Minibinder designs against anaerobic ribonucleoside-triphosphate reductase-activating protein

The target was the anaerobic ribonucleoside-triphosphate reductase-activating protein from Proteiniclasticum.

Target sequence: MSDRLSQNYRLKTDSDEKMIRISGIIEESIVDGPGLRFVVFTQGCVHNCKGCHNPETHSVEGGKLIGTSEIVNAYKNSGAAGITISGGEPFLQGEVLAFLGEEIHKLGGNVITYTGYTHEELLKLQMKTPSVKKLLQETDLLVDGPFIMDERTLDRPFIGSANQKIISLSKKGDSLLHLIRA

Starting minibinder: MTRTEQAQRLFLKLHRAIRANDEEEFEEAYDEAMDFLDKQKDSGDSKRFNRYKRALIKLHYRFFRR

Predicted complex (target, then binder):
Amino acid sequence: MSDRLSQNYRLKTDSDEKMIRISGIIEESIVDGPGLRFVVFTQGCVHNCKGCHNPETHSVEGGKLIGTSEIVNAYKNSGAAGITISGGEPFLQGEVLAFLGEEIHKLGGNVITYTGYTHEELLKLQMKTPSVKKLLQETDLLVDGPFIMDERTLDRPFIGSANQKIISLSKKGDSLLHLIRA
Amino acid sequence: MTRTEQAQRLFLKLHRAIRANDEEEFEEAYDEAMDFLDKQKDSGDSKRFNRYKRALIKLHYRFFRR
């Protein structure tokens, strides 16, 4: 994989690549959303949450770059019902992740996005930052809010602390929310 | 309740155990989920439940090797 990608990307780098900085991928997860999920853990975070579950994702210069086409191909082979975008802070890479989300939707999949921002914060940010708006538009189910250790809870699925909310942003999001609450 | 909804409820127990970082709770949830999934081997939609089973096995490995 890497040697062939190196050869191919000598011909394509810096001109038309849609690359995502990631810390990792889980192709078949049953704990990152309802059903089977393809999970992309993004690299880079600005939230500095005490007790963060993914501290290795905080550096904006860590991780590795991967092309969206490679992710889409792996997703096709995974059997997952959709993609979950998590890790550090996805909204730092909103443009390329929105493109990925659009590609997943073309394949009939759905998109769950985890963020350390609140939904209210994102609605304000999107007015000045087009990439935030684009990723929100491609997100079907949003899991918002920073992890807060003093509000840690085990009573609600897919959140770590009581301040976090699960918000449907689309008809596909409504279906996902129904599965969580069923 | 559908078999998919039953699987989802079992997976939520695993998710809770992971967040609690509770090995005993995780093993109990893992055994319950695996027992359910093994019973689906002769049913329709076996390909989906085999994928669930593979994901569950990988999850067990990750939980104890993290």

All structures and changes in binding described here came from computation, not from measurement.

Design 1 carried two binder mutations, R to E at position 16 and L to F at position 59. R16, on helix 1, had rested against target L154, and L59, on helix 3, against target I30 and V31. The design was far inferior by the score, so the starting sequence remained the incumbent. No reliable complex was predicted. The reversed charge or the bulkier ring could have been responsible, but neither was tried alone.

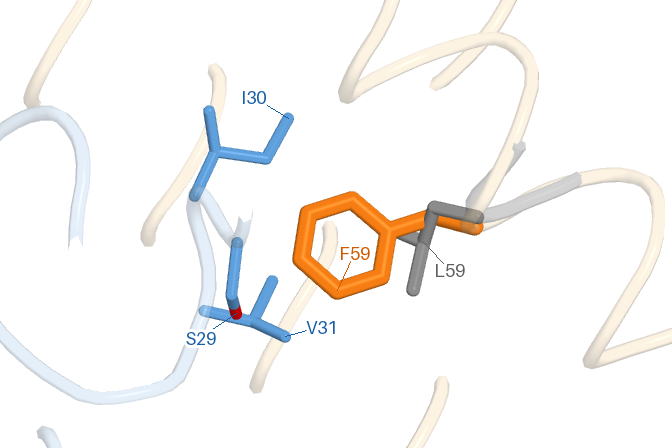
L to F at position 59, overlaid on the earlier pose, with the old side chain gray, the new one orange and target S29, I30 and V31 blue. Each close-up shows one of several predicted models, with close polar atoms joined by dashes; the text counts only contacts that most of the models share.

Design 2 changed F to I at position 11 and L to M at position 56, both of which had lain against target I30. By the score it was far inferior to the incumbent, and its placement on the target was uncertain. Reshaping both side chains may have spoiled a shared hydrophobic fit around I30.

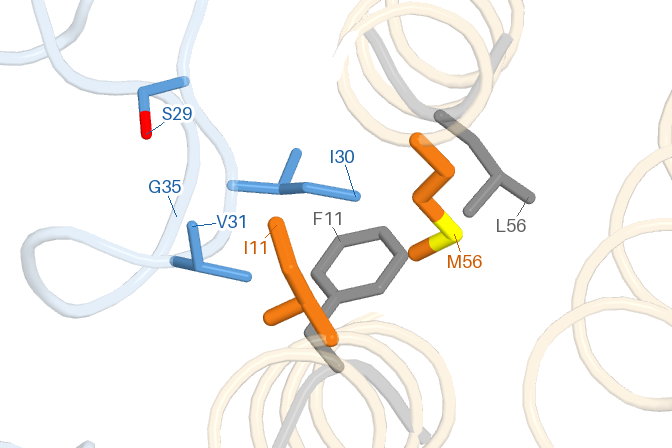
F to I at position 11 and L to M at position 56, overlaid on the earlier pose, with target S29, I30, V31 and G35.

Design 3 changed R to S at position 51. The arginine had formed a salt bridge with target E28, packed against L36 and G79, and hydrogen bonded to the backbone of S78. This design was inferior by the score. Serine only grazed target E28, L36 and G79, probably being too short to span them. Binder R16 also lost its contact with target L154, and binder K58 its salt bridge with target E28.

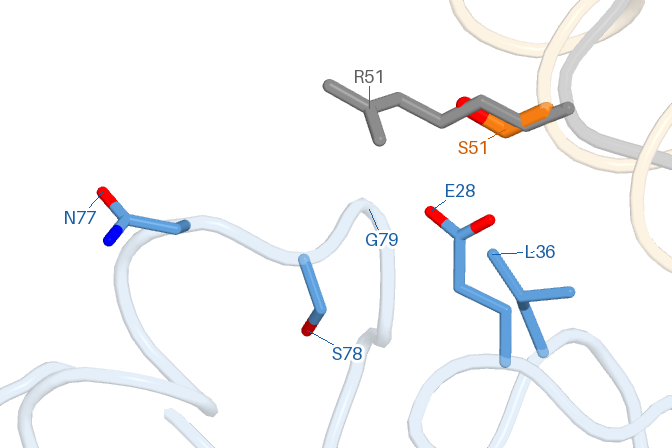
R to S at position 51, with target E28, L36, N77, S78 and G79.

In design 4 the mutation was I to Q at position 18, where isoleucine had packed against target V31. It proved superior by the score and became the incumbent. Glutamine made only faint contact with V31, so the contacts did not explain the gain. A polar side chain that favors helices may simply have suited this position.

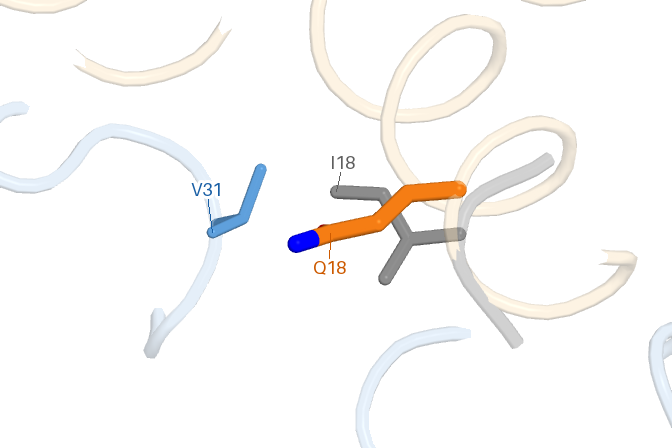
I to Q at position 18, beside target V31.

Design 5 combined H to F at position 15 with R to N at position 19. H15 had touched target V31 and F158. R19 had lain against target L154 and hydrogen bonded to the backbones of T153 and I159, while its own backbone bonded to target R152. The pair was far inferior by the score and gave no dependable binding pose. Asparagine probably lacked the reach for arginine's side-chain bonds, although the phenylalanine could also have contributed.

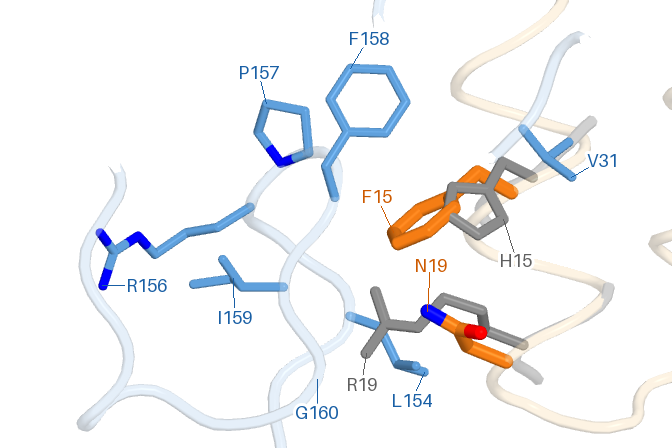
R to N at position 19 and H to F at position 15, with target V31, L154, R156, P157, F158, I159 and G160.

Design 6 paired R to K at position 9 with H to W at position 15. R9 had only brushed target A182, while H15 had sat against target V31 and F158. Far superior by the score, this became the incumbent, adding both mutations to Q18. K9 stayed just as peripheral, whereas W15 kept the histidine's partners and also reached target R156 and P157. Binder R19 gained a hydrogen bond to target H53 and gave up its contacts with T153, L154 and I159. The broad indole covering more of the target loop was the likeliest cause, though it was not tested alone.

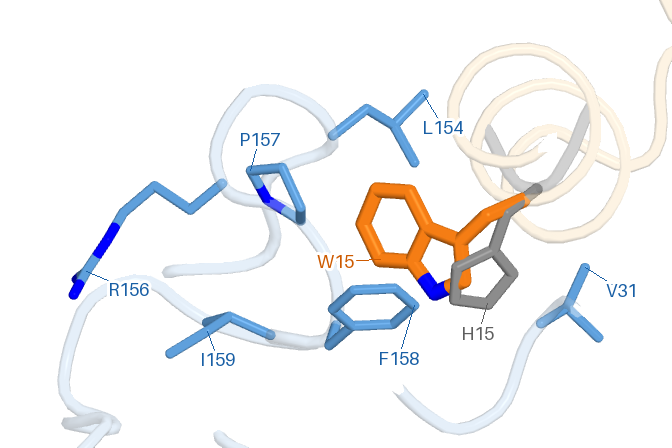
H to W at position 15, with target V31, L154, R156, P157, F158 and I159.

Design 7 changed R to T at position 16, where arginine had leaned on target L154. The result was far inferior to the incumbent by the score. Threonine scarcely reached L154, although binder W15 picked up target I159. A short, beta-branched residue probably covered the leucine poorly and may also have destabilized the helix.

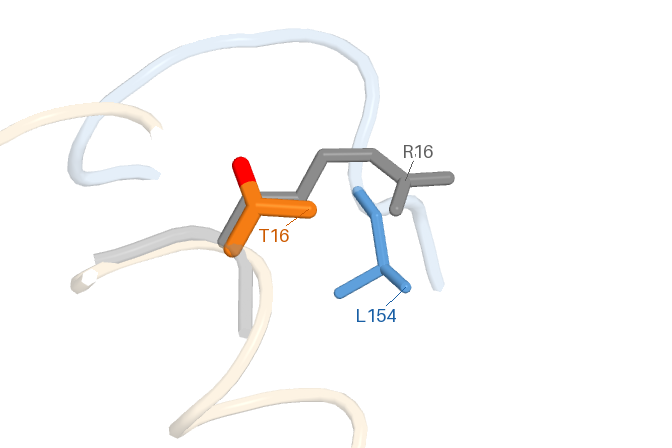
R to T at position 16, beside target L154.

Design 8 introduced F to L at position 11 and R to Q at position 19. F11 had packed against target I30, and R19 had hydrogen bonded to target H53 and, through its backbone, to R152. By the score, the design was far inferior. L11 still touched I30, and Q19 kept the backbone bond and met target L154, but the H53 bond was gone. Binder E5, Q8 and Y52 gained contacts with target H178, L179 and G35, respectively, while binder R16 lost target L154 and binder R62 lost target I26. The missing H53 bond or the smaller side chain at position 11 may have outweighed the additions.

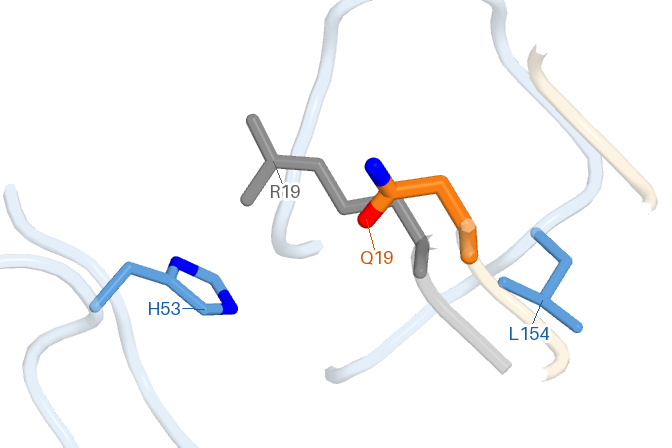
R to Q at position 19, with target H53 and L154.

Design 9 replaced two arginines, R to I at position 19 and R to Q at position 51. R19 had bonded to target H53 and R152. R51 had paired with target E28, touched L36 and G79, and bonded to the backbones of N77 and S78. The design came out far inferior by the score. I19 kept the R152 bond and touched target L154, Q51 retained only target L36 and S78, and binder W15 added target I159. Losing the H53 bond and the E28 salt bridge plausibly mattered, in unknown proportion.

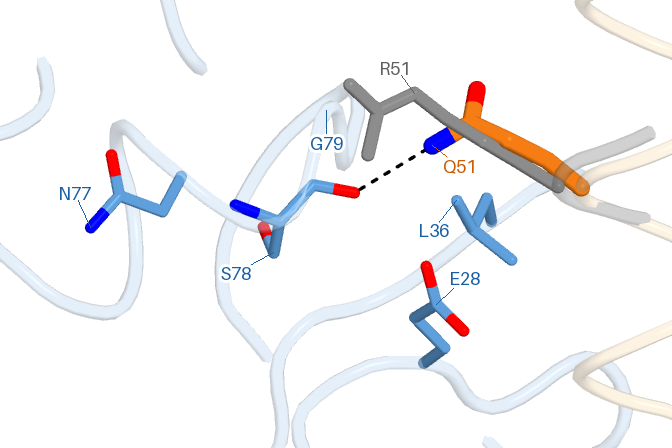
R to Q at position 51, with target E28, L36, N77, S78 and G79.

Design 10 had one mutation, R to A at position 19, the residue bonded to target H53 and R152. It was far inferior by the score, and the binder could not be placed with confidence. This isolated the value of the arginine side chain, which probably helped locate helix 1 by reaching polar groups on the target.

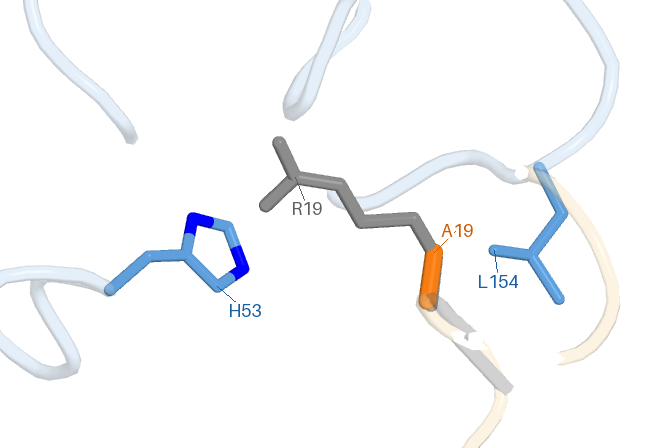
R to A at position 19, overlaid on the earlier pose, with target H53 and L154.

Design 11 changed F to V at position 11 and Y to Q at position 52. The two rings had rested on target I30 and L36, respectively. The combination was far inferior by the score and left no trustworthy pose to inspect. Removing both rings probably left too little hydrophobic surface facing those residues.

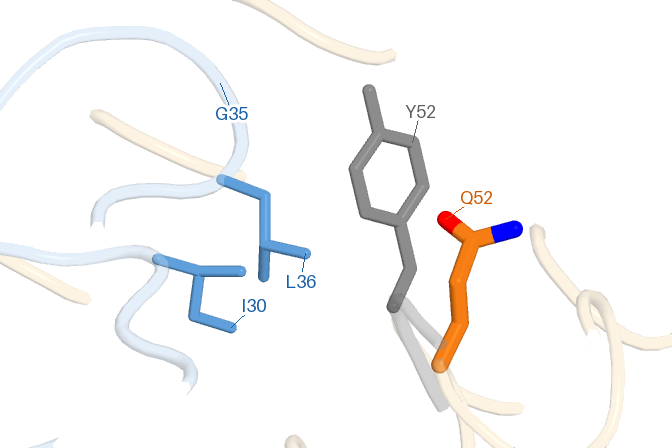
Y to Q at position 52, overlaid on the earlier pose, with target I30, G35 and L36.

Design 12 changed L to I at position 12, where leucine had contacted target P157 and F158. By the score it was superior, and I12 joined K9, W15 and Q18 in the new incumbent. Isoleucine packed against P157 alone, and binder Q8 gained target L179. A small shift in how helix 1 sat may have helped, but the contacts offered no clear explanation.

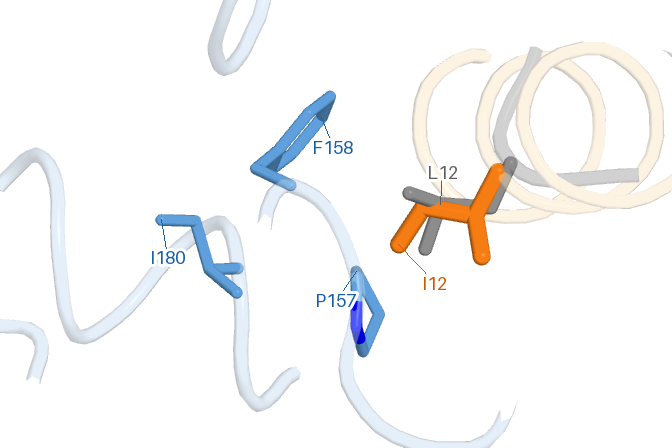
L to I at position 12, with target P157, F158 and I180.

Design 13 changed R to Y at position 16. In the incumbent, that arginine hydrogen bonded to the backbone of target L154. The mutant was far inferior by the score. Tyrosine spread across target L154, D155, R156 and P157 and bonded to the D155 backbone. Binder W15 traded target L154 for I159, and binder R19 bonded to the backbone of target G160 but came close to the positive charge of target R152. That repulsion, or the loss of arginine's own interaction, may have cost more than the ring supplied.

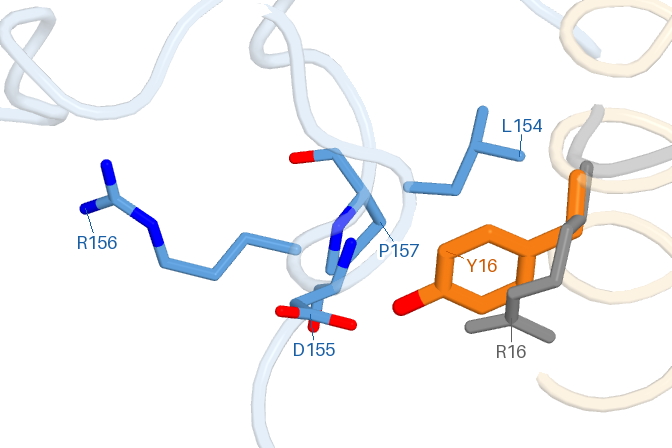
R to Y at position 16, with target L154, D155, R156 and P157.

Design 14 changed I to L at position 57, a helix 3 site with no lasting target contact. It was about level with the incumbent by the score and was not kept. Leucine also stayed off the target, which probably explained why this conservative exchange mattered little.

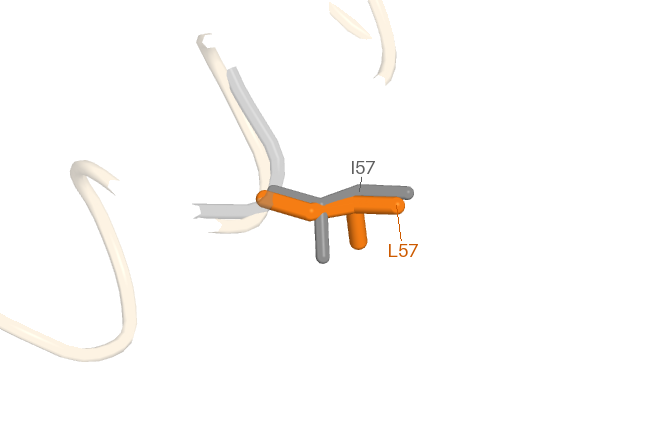
I to L at position 57, with no target residue near enough to draw.

In design 15 the mutation was K to G at position 47, also on helix 3 and without a steady partner on the target. The score was essentially unchanged, and the incumbent stayed. Glycine made no steady contact either, and the helix apparently tolerated its flexibility there.

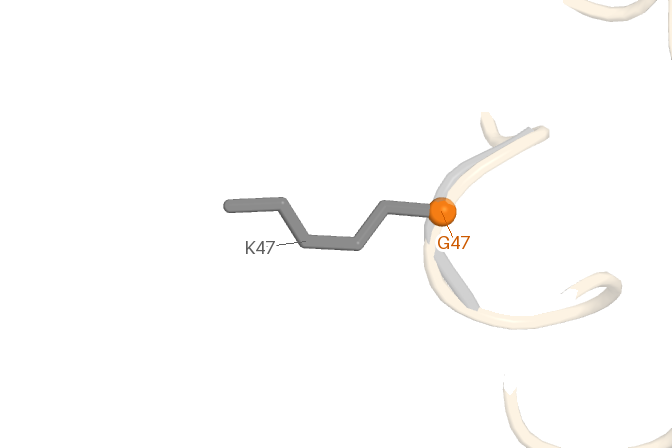
K to G at position 47, with no target residue close enough to show.

Design 16 combined T to E at position 4 with L to I at position 37. T4 had grazed target L179, while L37, on helix 2, had no persistent target contact. The design was comparable to the incumbent by the score, and neither mutation was carried forward. E4 packed against L179 and I37 remained off the interface. A charged side chain meeting a leucine at the rim probably added little.

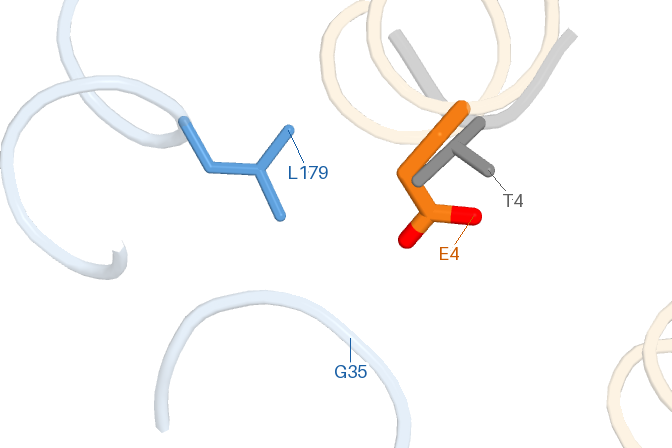
T to E at position 4, with target G35 and L179.

The best design overall was design 12, far superior to the start by the score and with a confidently predicted interface. It carried R to K at position 9, L to I at position 12, H to W at position 15 and I to Q at position 18.

Final sequence: MTRTEQAQKLFIKLWRAQRANDEEEFEEAYDEAMDFLDKQKDSGDSKRFNRYKRALIKLHYRFFRR

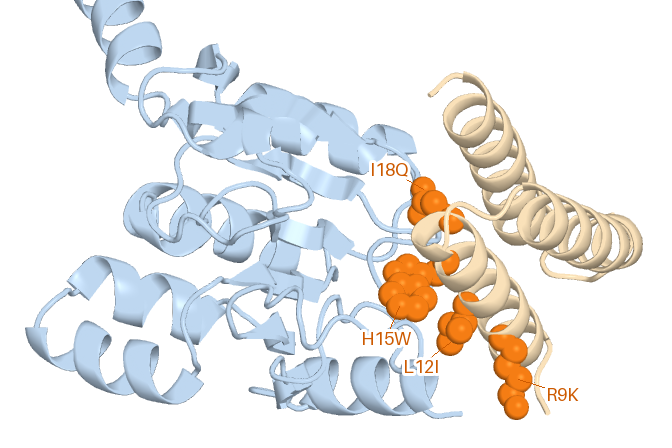
The whole final complex, with the target pale blue, the binder pale orange and the side chains that differ from the start as orange spheres.

The predictions favored a binder that met this target's loops with helices 1 and 3. On helix 1, they preferred a large aromatic, tryptophan, at position 15 against target V31 and R156 to F158, although it arrived together with K9. Isoleucine suited position 12 beside target P157, and polar glutamine suited position 18. Long arginines were favored at binder positions 16 and 19, reaching the target's L154 backbone and H53, and at position 51 on helix 3, reaching target L36, S78 and G79.

The best design also retained hydrophobic F11, L56 and L59 around target I30 and V31, and Y52 on target L36. Every design that altered these fared far worse, but always with two mutations at once. Binder Q8 bonded to the backbone of target G35, and binder R54 and K58 formed salt bridges with target E28, though none of the three was varied. The predictions argued against shortening the arginines at positions 16, 19 and 51, and against tyrosine at position 16, where added contacts came with much poorer predicted binding. The mutations tried away from the interface made little difference.